Biochemist: The target is a superoxide dismutase from Actinomycetes, possibly just one domain, and the binder is a 91-residue minibinder.

Target: MTATGSDHTSPGNGIPGNPGPGPAILAAQQAAGVVAAKHRGDFAGAENLLAAMGDERTQARGFCLLAELALALVRTQTGQSMDDLVQELCLLMAEATHAGPPIAD

Starting binder: SNEDDEKALISLFKVELRILIRFFKREDDPKLDKIKEEVLEALKNADKYTPEEIIEFLNKLISLAKKIGSPRLVDILELLKNIFIDVANPP

A model of the two together, with the target as the first chain:
Amino acid sequence: MTATGSDHTSPGNGIPGNPGPGPAILAAQQAAGVVAAKHRGDFAGAENLLAAMGDERTQARGFCLLAELALALVRTQTGQSMDDLVQELCLLMAEATHAGPPIAD
Amino acid sequence: SNEDDEKALISLFKVELRILIRFFKREDDPKLDKIKEEVLEALKNADKYTPEEIIEFLNKLISLAKKIGSPRLVDILELLKNIFIDVANPP
């Protein structure tokens, strides 16, 4: 390292090194743990795991990687292209928003 | 740590190989037997791969899948390759 303060000014945040694949894959494993805990009804455990993942950016990256792998797995079983699978999921989500009546405050 | 990163990439590789095995269980096509054998052998030896060798292996499988004319396998392999590259060396 040659950062002898001759440079200046405000460098973003000075975090050494970029995040490597280890943190990304750990975040995906933790995301899978959150889903599994919720499935078992262990909601406090799920919240603890979510908090332990890190900040929102890390959480989003973990769930994104998990979703990509899960969708790849679904595609191996259904034979759908990614476009078809995503379109189907989006239609289901749109139906859910129409089916829900307004809730009372 | 570089060692932890390589272990994580090996773990991702194993997950991806197991996803491919699920594809072959559904697609019982004799034309895919050679690719299936390559995937099974890679899973047995996954701990010996470097990240560069994993990318080369996935490219090899894509080339074979194109030659055989399996567009569904090509699509899945390209997705898995892109996931691996994104994790291994995000731009």

Where do they meet?

Structural biologist: The binder's first and fourth helices lie against a mostly helical target surface, around Pro21 and Ile25 and from Leu65 to Met82. Everything I say about structures and binding comes from computation, not measurement.

Biochemist: In the binder's first helix, Arg22 touches target Leu73, and its backbone hydrogen-bonds to target Gln77. Would you expect Arg22→Leu to help engagement?

Structural biologist: No, it is predicted to hinder it. No reliable pose emerges, so the cause is unclear.

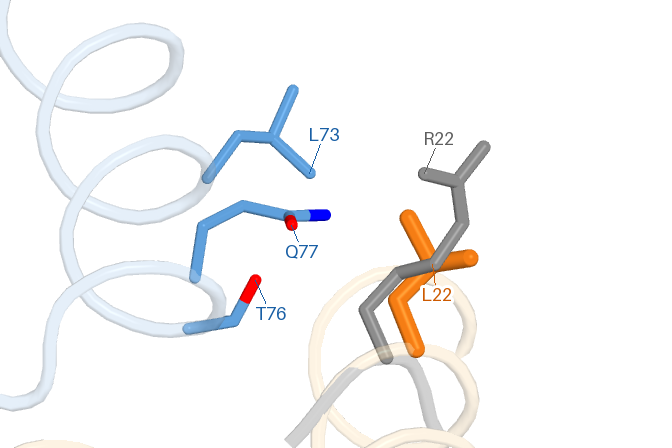
Arg22→Leu, with the old side chain gray, the new one orange, and target Leu73, Thr76 and Gln77 blue. Throughout, dashed lines are the polar contacts of just the one model drawn; only those that persist from model to model count as bonds in the text.

Biochemist: On that same helix, Leu12 rests against target Ile25 and Leu69. Would Leu12→Asp + Arg22→Gln be a gain or a loss?

Structural biologist: A large predicted loss, with no dependable pose. Placing a charge against hydrophobic residues is probably costly, though this round cannot separate the edits.

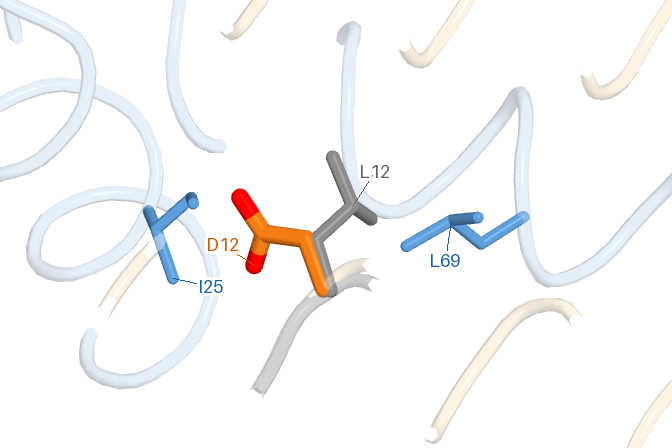
Leu12→Asp, overlaid on the earlier pose beside target Ile25 and Leu69.

Biochemist: Pro90, in the binder's tail, grazes target Pro19. Will the target be bound less tightly after Pro90→Glu?

Structural biologist: Yes, less tightly, by prediction, and the placement becomes uncertain. Proline's rigidity may help, but so faint a contact explains little.

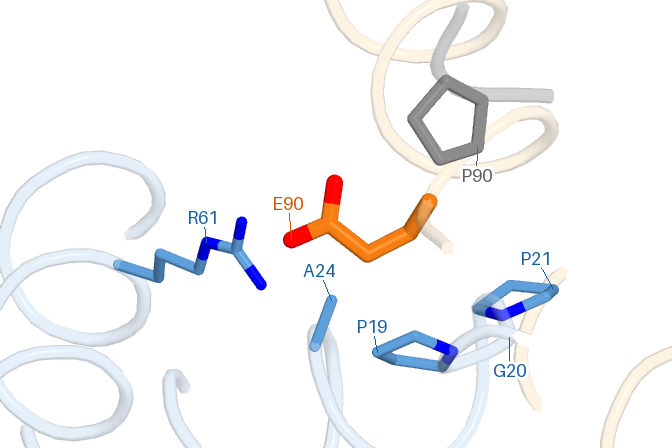
Pro90→Glu, overlaid on the earlier pose near target Pro19, Pro21 and Arg61.

Biochemist: In the binder's fourth helix, Leu79 contacts target Ala72 and Met82, while the terminal Pro91 has no lasting partner. Does Leu79→Gln + Pro91→Gln improve binding, or is it a liability?

Structural biologist: It improves predicted binding, and this becomes the parent sequence. Gln79 still touches target Ala72 and hydrogen-bonds to target Arg75 and the backbone of Glu68. Gln91 finds no steady contact, so I suspect position 79 matters more, although neither edit is isolated.

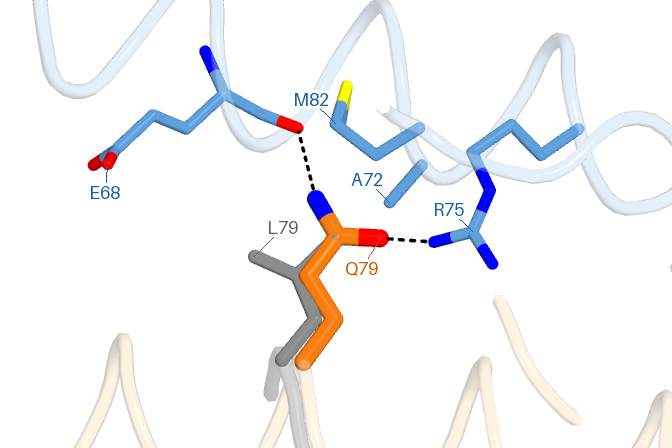
Leu79→Gln among target Glu68, Ala72, Arg75 and Met82.

Biochemist: Binder Arg26, in the first helix, leans on target Gln77 and hydrogen-bonds to its backbone. What would you expect Arg26→Thr to do to binding strength?

Structural biologist: Probably nothing, the predictions say, so the parent sequence stays. Threonine also hydrogen-bonds to Gln77, perhaps replacing what arginine offers.

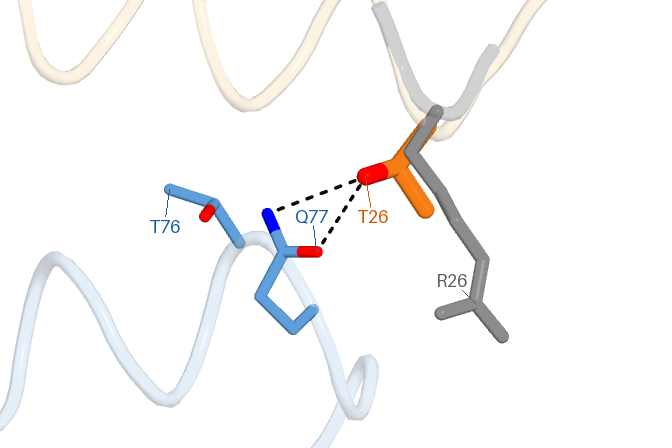
Arg26→Thr beside target Thr76 and Gln77.

Biochemist: At that same Gln77 contact, predict the consequence of Arg26→Lys for engagement.

Structural biologist: Stronger engagement is predicted, and Lys26 joins the parent sequence. It touches target Gln77 without the hydrogen bond, while the backbone of binder Pro90 gains one to target Asn18. The local contacts don't explain the advantage.

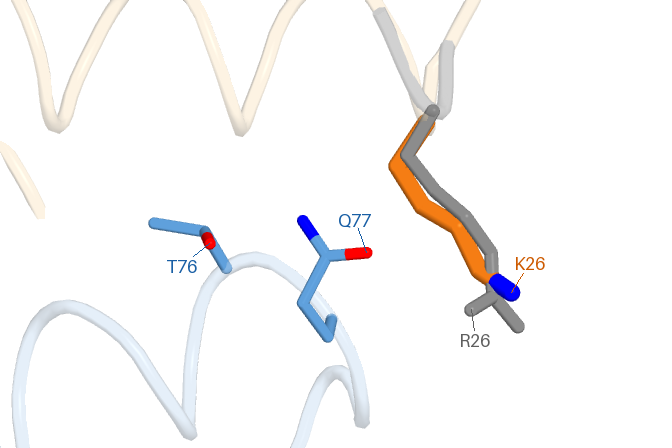
Arg26→Lys beside target Thr76 and Gln77.

Biochemist: Early in the first helix, binder Leu9 sits against target Pro21. Would you expect Leu9→Phe to help?

Structural biologist: No, I expect it to hinder engagement. The ring still meets Pro21, but hydrogen bonds from binder Asp5 to target Gly22 and binder Pro90 to target Asn18 disappear. Its bulk may displace this end of the interface.

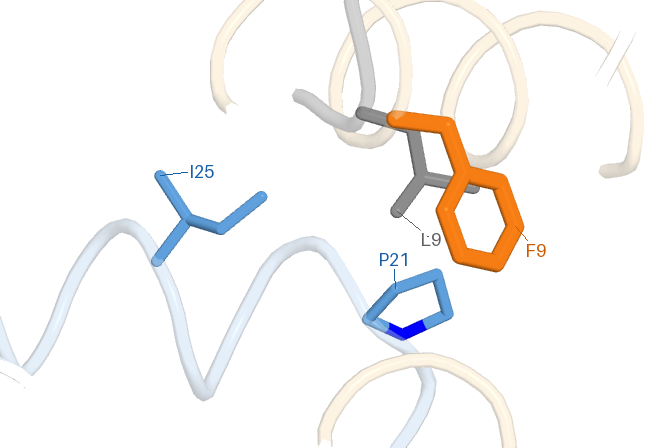
Leu9→Phe near target Pro21 and Ile25.

Biochemist: Back at binder Leu12, between target Ile25 and Leu69, would Leu12→Ile be a gain or a loss?

Structural biologist: A computed loss. Isoleucine keeps Ile25 but misses Leu69. Binder Pro90 also slips off target Asn18, and binder Asp86 approaches the similarly charged target Glu68. Shape seems to matter here as well as hydrophobicity.

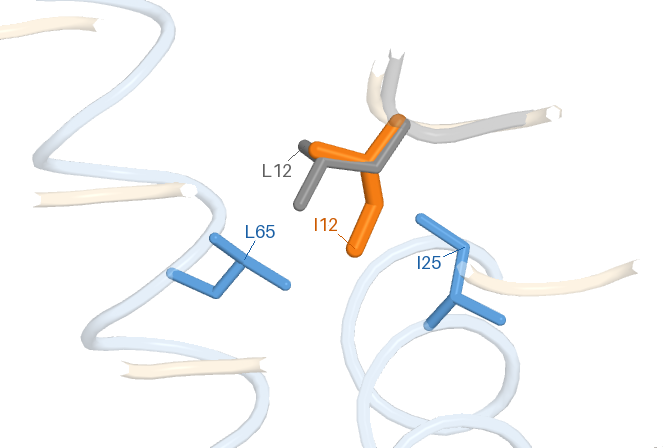
Leu12→Ile near target Ile25 and Leu65, with the old binder overlaid on the new pose.

Biochemist: Binder Lys26 lies against target Gln77. Will the target be held less tightly after Lys26→Ile?

Structural biologist: Yes, less tightly in the model. Isoleucine still touches Gln77, but binder Arg22 loses its backbone hydrogen bond to that residue. A branched hydrophobic group may suit this polar edge poorly.

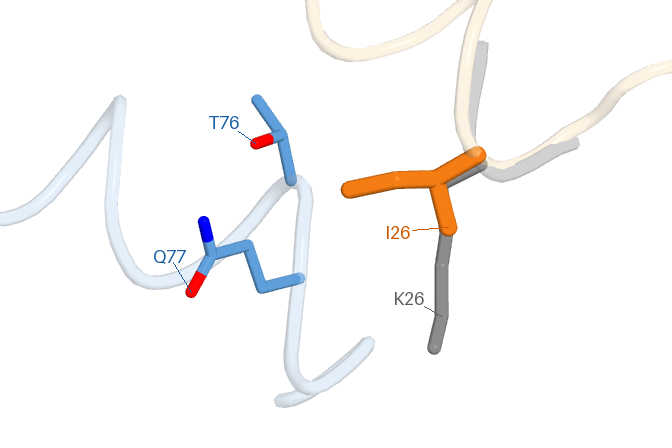
Lys26→Ile beside target Thr76 and Gln77.

Biochemist: Ala8, in the binder's first helix, meets target Ile25. Is Ala8→Leu an improvement or a liability?

Structural biologist: A predicted liability. Leucine reaches target Gly22 and Leu26 as well, while binder Pro90 moves from target Asn18 to Gly20. The extra bulk may shift the binder, so added contact needn't mean better fit.

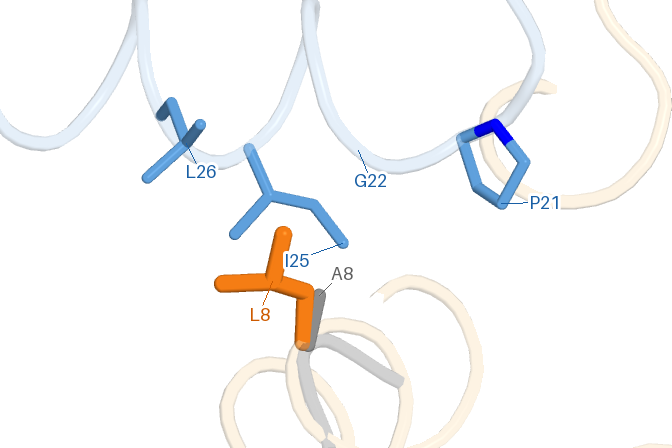
Ala8→Leu among target Gly22, Ile25 and Leu26.

Biochemist: What would you expect from Leu12→Lys, at the contact with target Ile25 and Leu69?

Structural biologist: Much weaker predicted binding, with no trustworthy pose. Lysine would presumably have to shed water against a hydrophobic patch that offers its charge nothing in return.

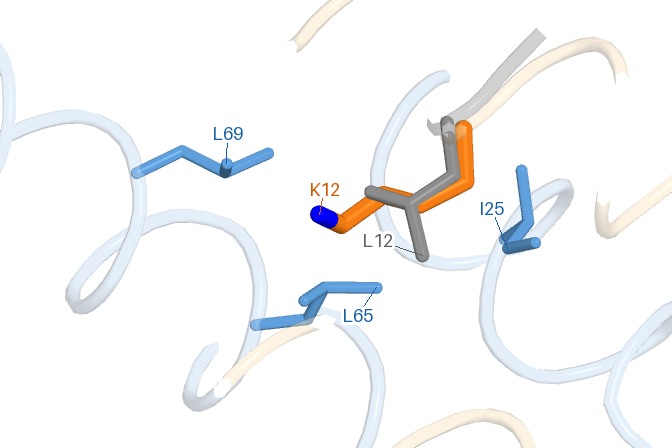
Leu12→Lys near target Ile25, Leu65 and Leu69.

Biochemist: Predict the consequence of Ala8→Val, where alanine touches target Ile25.

Structural biologist: Far weaker engagement is predicted. Valine contacts target Gly22 and Ile25, but binder Asp5 and Pro90 lose their hydrogen bonds, and binder Val15 leaves target Leu69. Branching right beside the backbone may be even harder to accommodate than leucine.

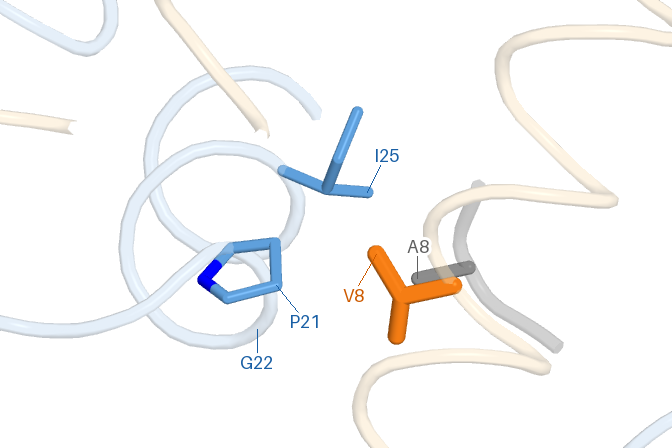
Ala8→Val near target Pro21, Gly22 and Ile25.

Biochemist: Binder Gln79 touches target Ala72 and hydrogen-bonds to Arg75 and the Glu68 backbone. Would you expect Gln79→Glu to help?

Structural biologist: No, modelled engagement seems unaffected, and glutamine stays. Glutamate trades those contacts for target Met82 and sits near Glu68's negative charge, while binder Pro90 loses its hydrogen bond. The contacts don't explain why this is tolerated.

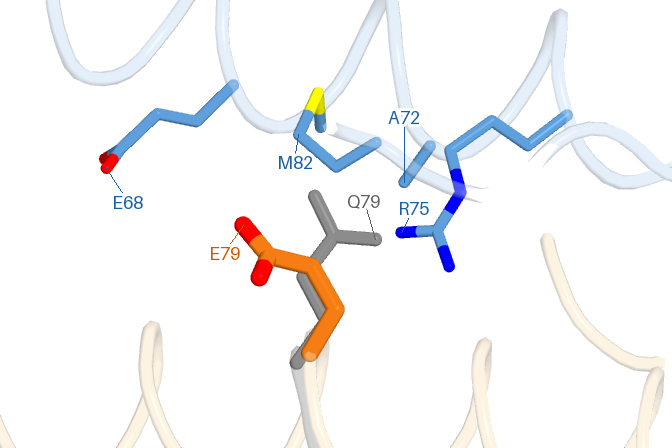
Gln79→Glu among target Glu68, Ala72, Arg75 and Met82.

Biochemist: In the binder's first helix, Glu16 brushes target Leu69 and Lys26 contacts target Gln77. Would Glu16→Asp + Lys26→Ser be a gain or a loss?

Structural biologist: A predicted loss. Asp16 remains peripheral, Ser26 hydrogen-bonds to the backbone of target Thr76, and binder Pro90 exchanges target Asn18 for Gly20. Losing lysine's reach could matter, as could aspartate's poorer fit to helices, but this round cannot distinguish them.

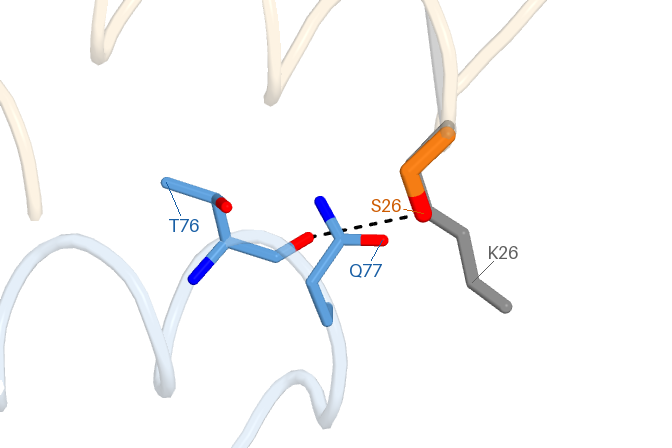
Lys26→Ser beside target Thr76 and Gln77.

Biochemist: Val87, in the binder's fourth helix, nestles against target Pro21, Ile25 and Leu65. Will the target be bound less tightly after Val87→Tyr?

Structural biologist: No, more tightly, by prediction, so Tyr87 enters the parent sequence. It lies against target Ala24, Arg61 and Leu65, hydrogen-bonding to the backbones of the latter two. Binder Asp86 gains a salt bridge and a backbone hydrogen bond to Arg61, and binder Leu12 reaches Leu65, though binder Ile83 leaves target Leu69. A ring tipped with a hydroxyl seems to suit a spot offering both hydrophobic surface and accessible backbone.

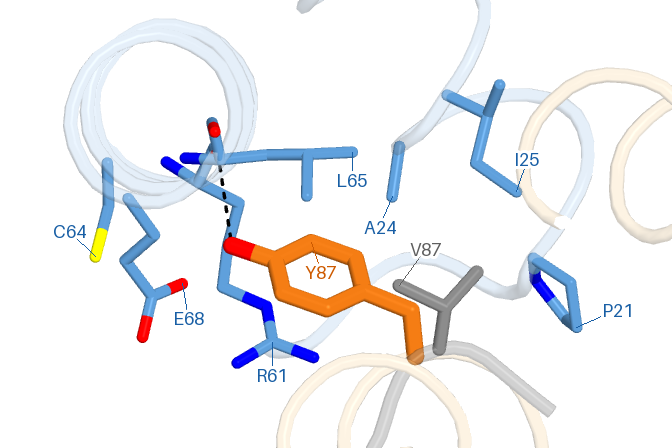
Val87→Tyr among target Pro21, Ala24, Ile25, Arg61 and Leu65.

Biochemist: On the same binder helix, Ile76 rests on target Thr76. Does Ile76→Leu improve binding, or is it a liability?

Structural biologist: Neither; it's predicted to be neutral, and isoleucine stays. Leucine only skims target Ala72, Arg75 and Thr76, suggesting that close packing here isn't critical.

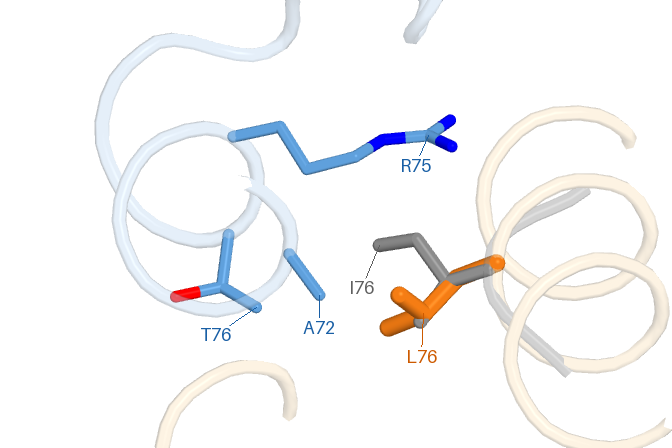
Ile76→Leu near target Ala72, Arg75 and Thr76.

Biochemist: Next door, binder Asp75 forms a salt bridge with target Arg75. What would you expect Asp75→Glu to do to binding?

Structural biologist: I expect it to weaken it. The bridge survives, and binder Ile76 and Ile83 gain contacts with target Arg75 and Leu69 respectively, so the contacts give no clear cause. The longer side chain may cost more to hold still.

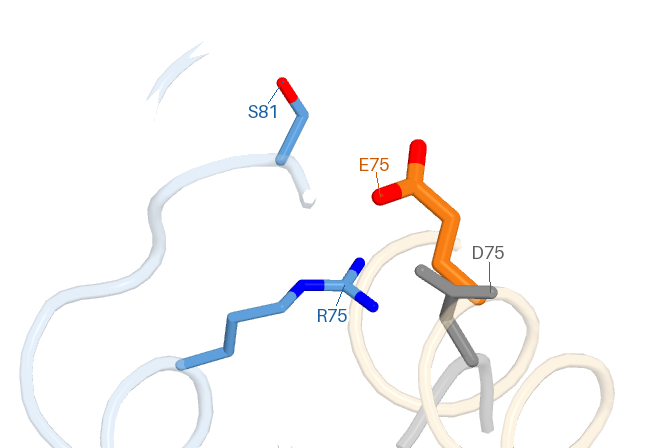
Asp75→Glu beside target Arg75 and Ser81.

Biochemist: Binder Gln79 now touches target Ala72 and hydrogen-bonds to target Arg75. Predict the consequence of Gln79→Ala.

Structural biologist: Probably weaker engagement, according to the model. Alanine scarcely reaches Arg75, and binder Asp86 loses its links to target Arg61, despite a new hydrogen bond from binder Tyr87 to target Glu68. Since glutamate is tolerated, a longer polar side chain may be what matters.

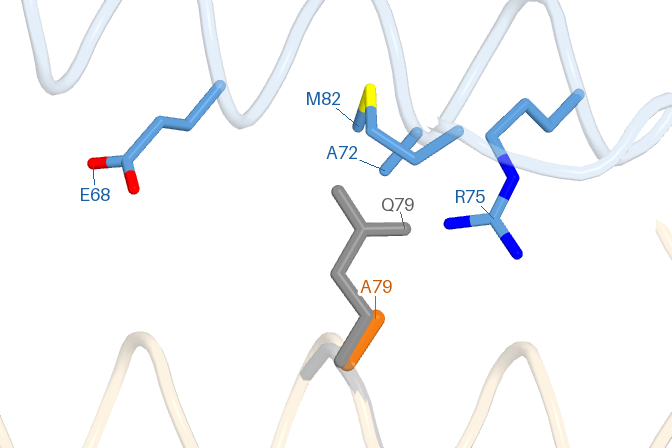
Gln79→Ala among target Glu68, Ala72, Arg75 and Met82.

Biochemist: Which design comes out best overall?

Structural biologist: The one carrying Arg26→Lys + Leu79→Gln + Val87→Tyr + Pro91→Gln. It is predicted to bind far better than the start, with a confidently modelled interface.

Final binder: SNEDDEKALISLFKVELRILIRFFKKEDDPKLDKIKEEVLEALKNADKYTPEEIIEFLNKLISLAKKIGSPRLVDILEQLKNIFIDYANPQ

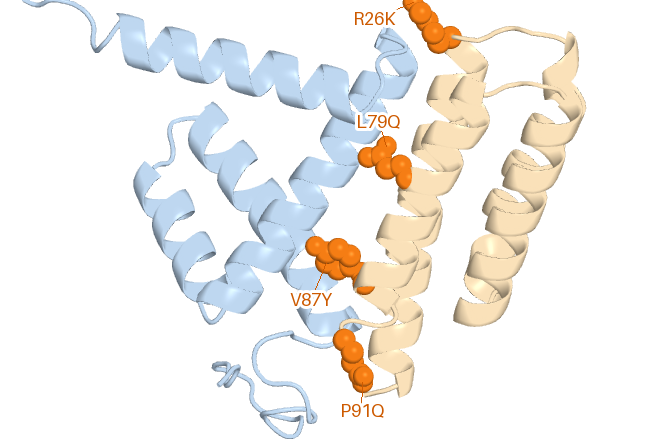
The final complex, with the target pale blue, the binder pale orange and the side chains that differ from the start as orange spheres.

Biochemist: So what does this target want from a binder?

Structural biologist: The predictions favor a closely fitted hydrophobic center with polar edges. On the binder's first helix, that means a small Ala8, with Leu9 and Leu12 covering target Pro21, Ile25, Leu65 and Leu69. Binder Val15, Ile19 and Phe23 continue that surface, though no round varies them. Beside target Gln77, the binder fares best with Arg22 and Lys26.

On the fourth helix, they favor a short acidic Asp75 and a longer polar residue at 79 near target Arg75, plus Tyr87 reaching target Arg61 and Leu65, with Pro90 kept in the tail. Binder position 76 accepts isoleucine or leucine. They disfavor extra bulk at binder positions 8 and 9, charge or altered branching at 12, the hydrophobic replacements tried at 22 and 26, and trimming 79 to alanine.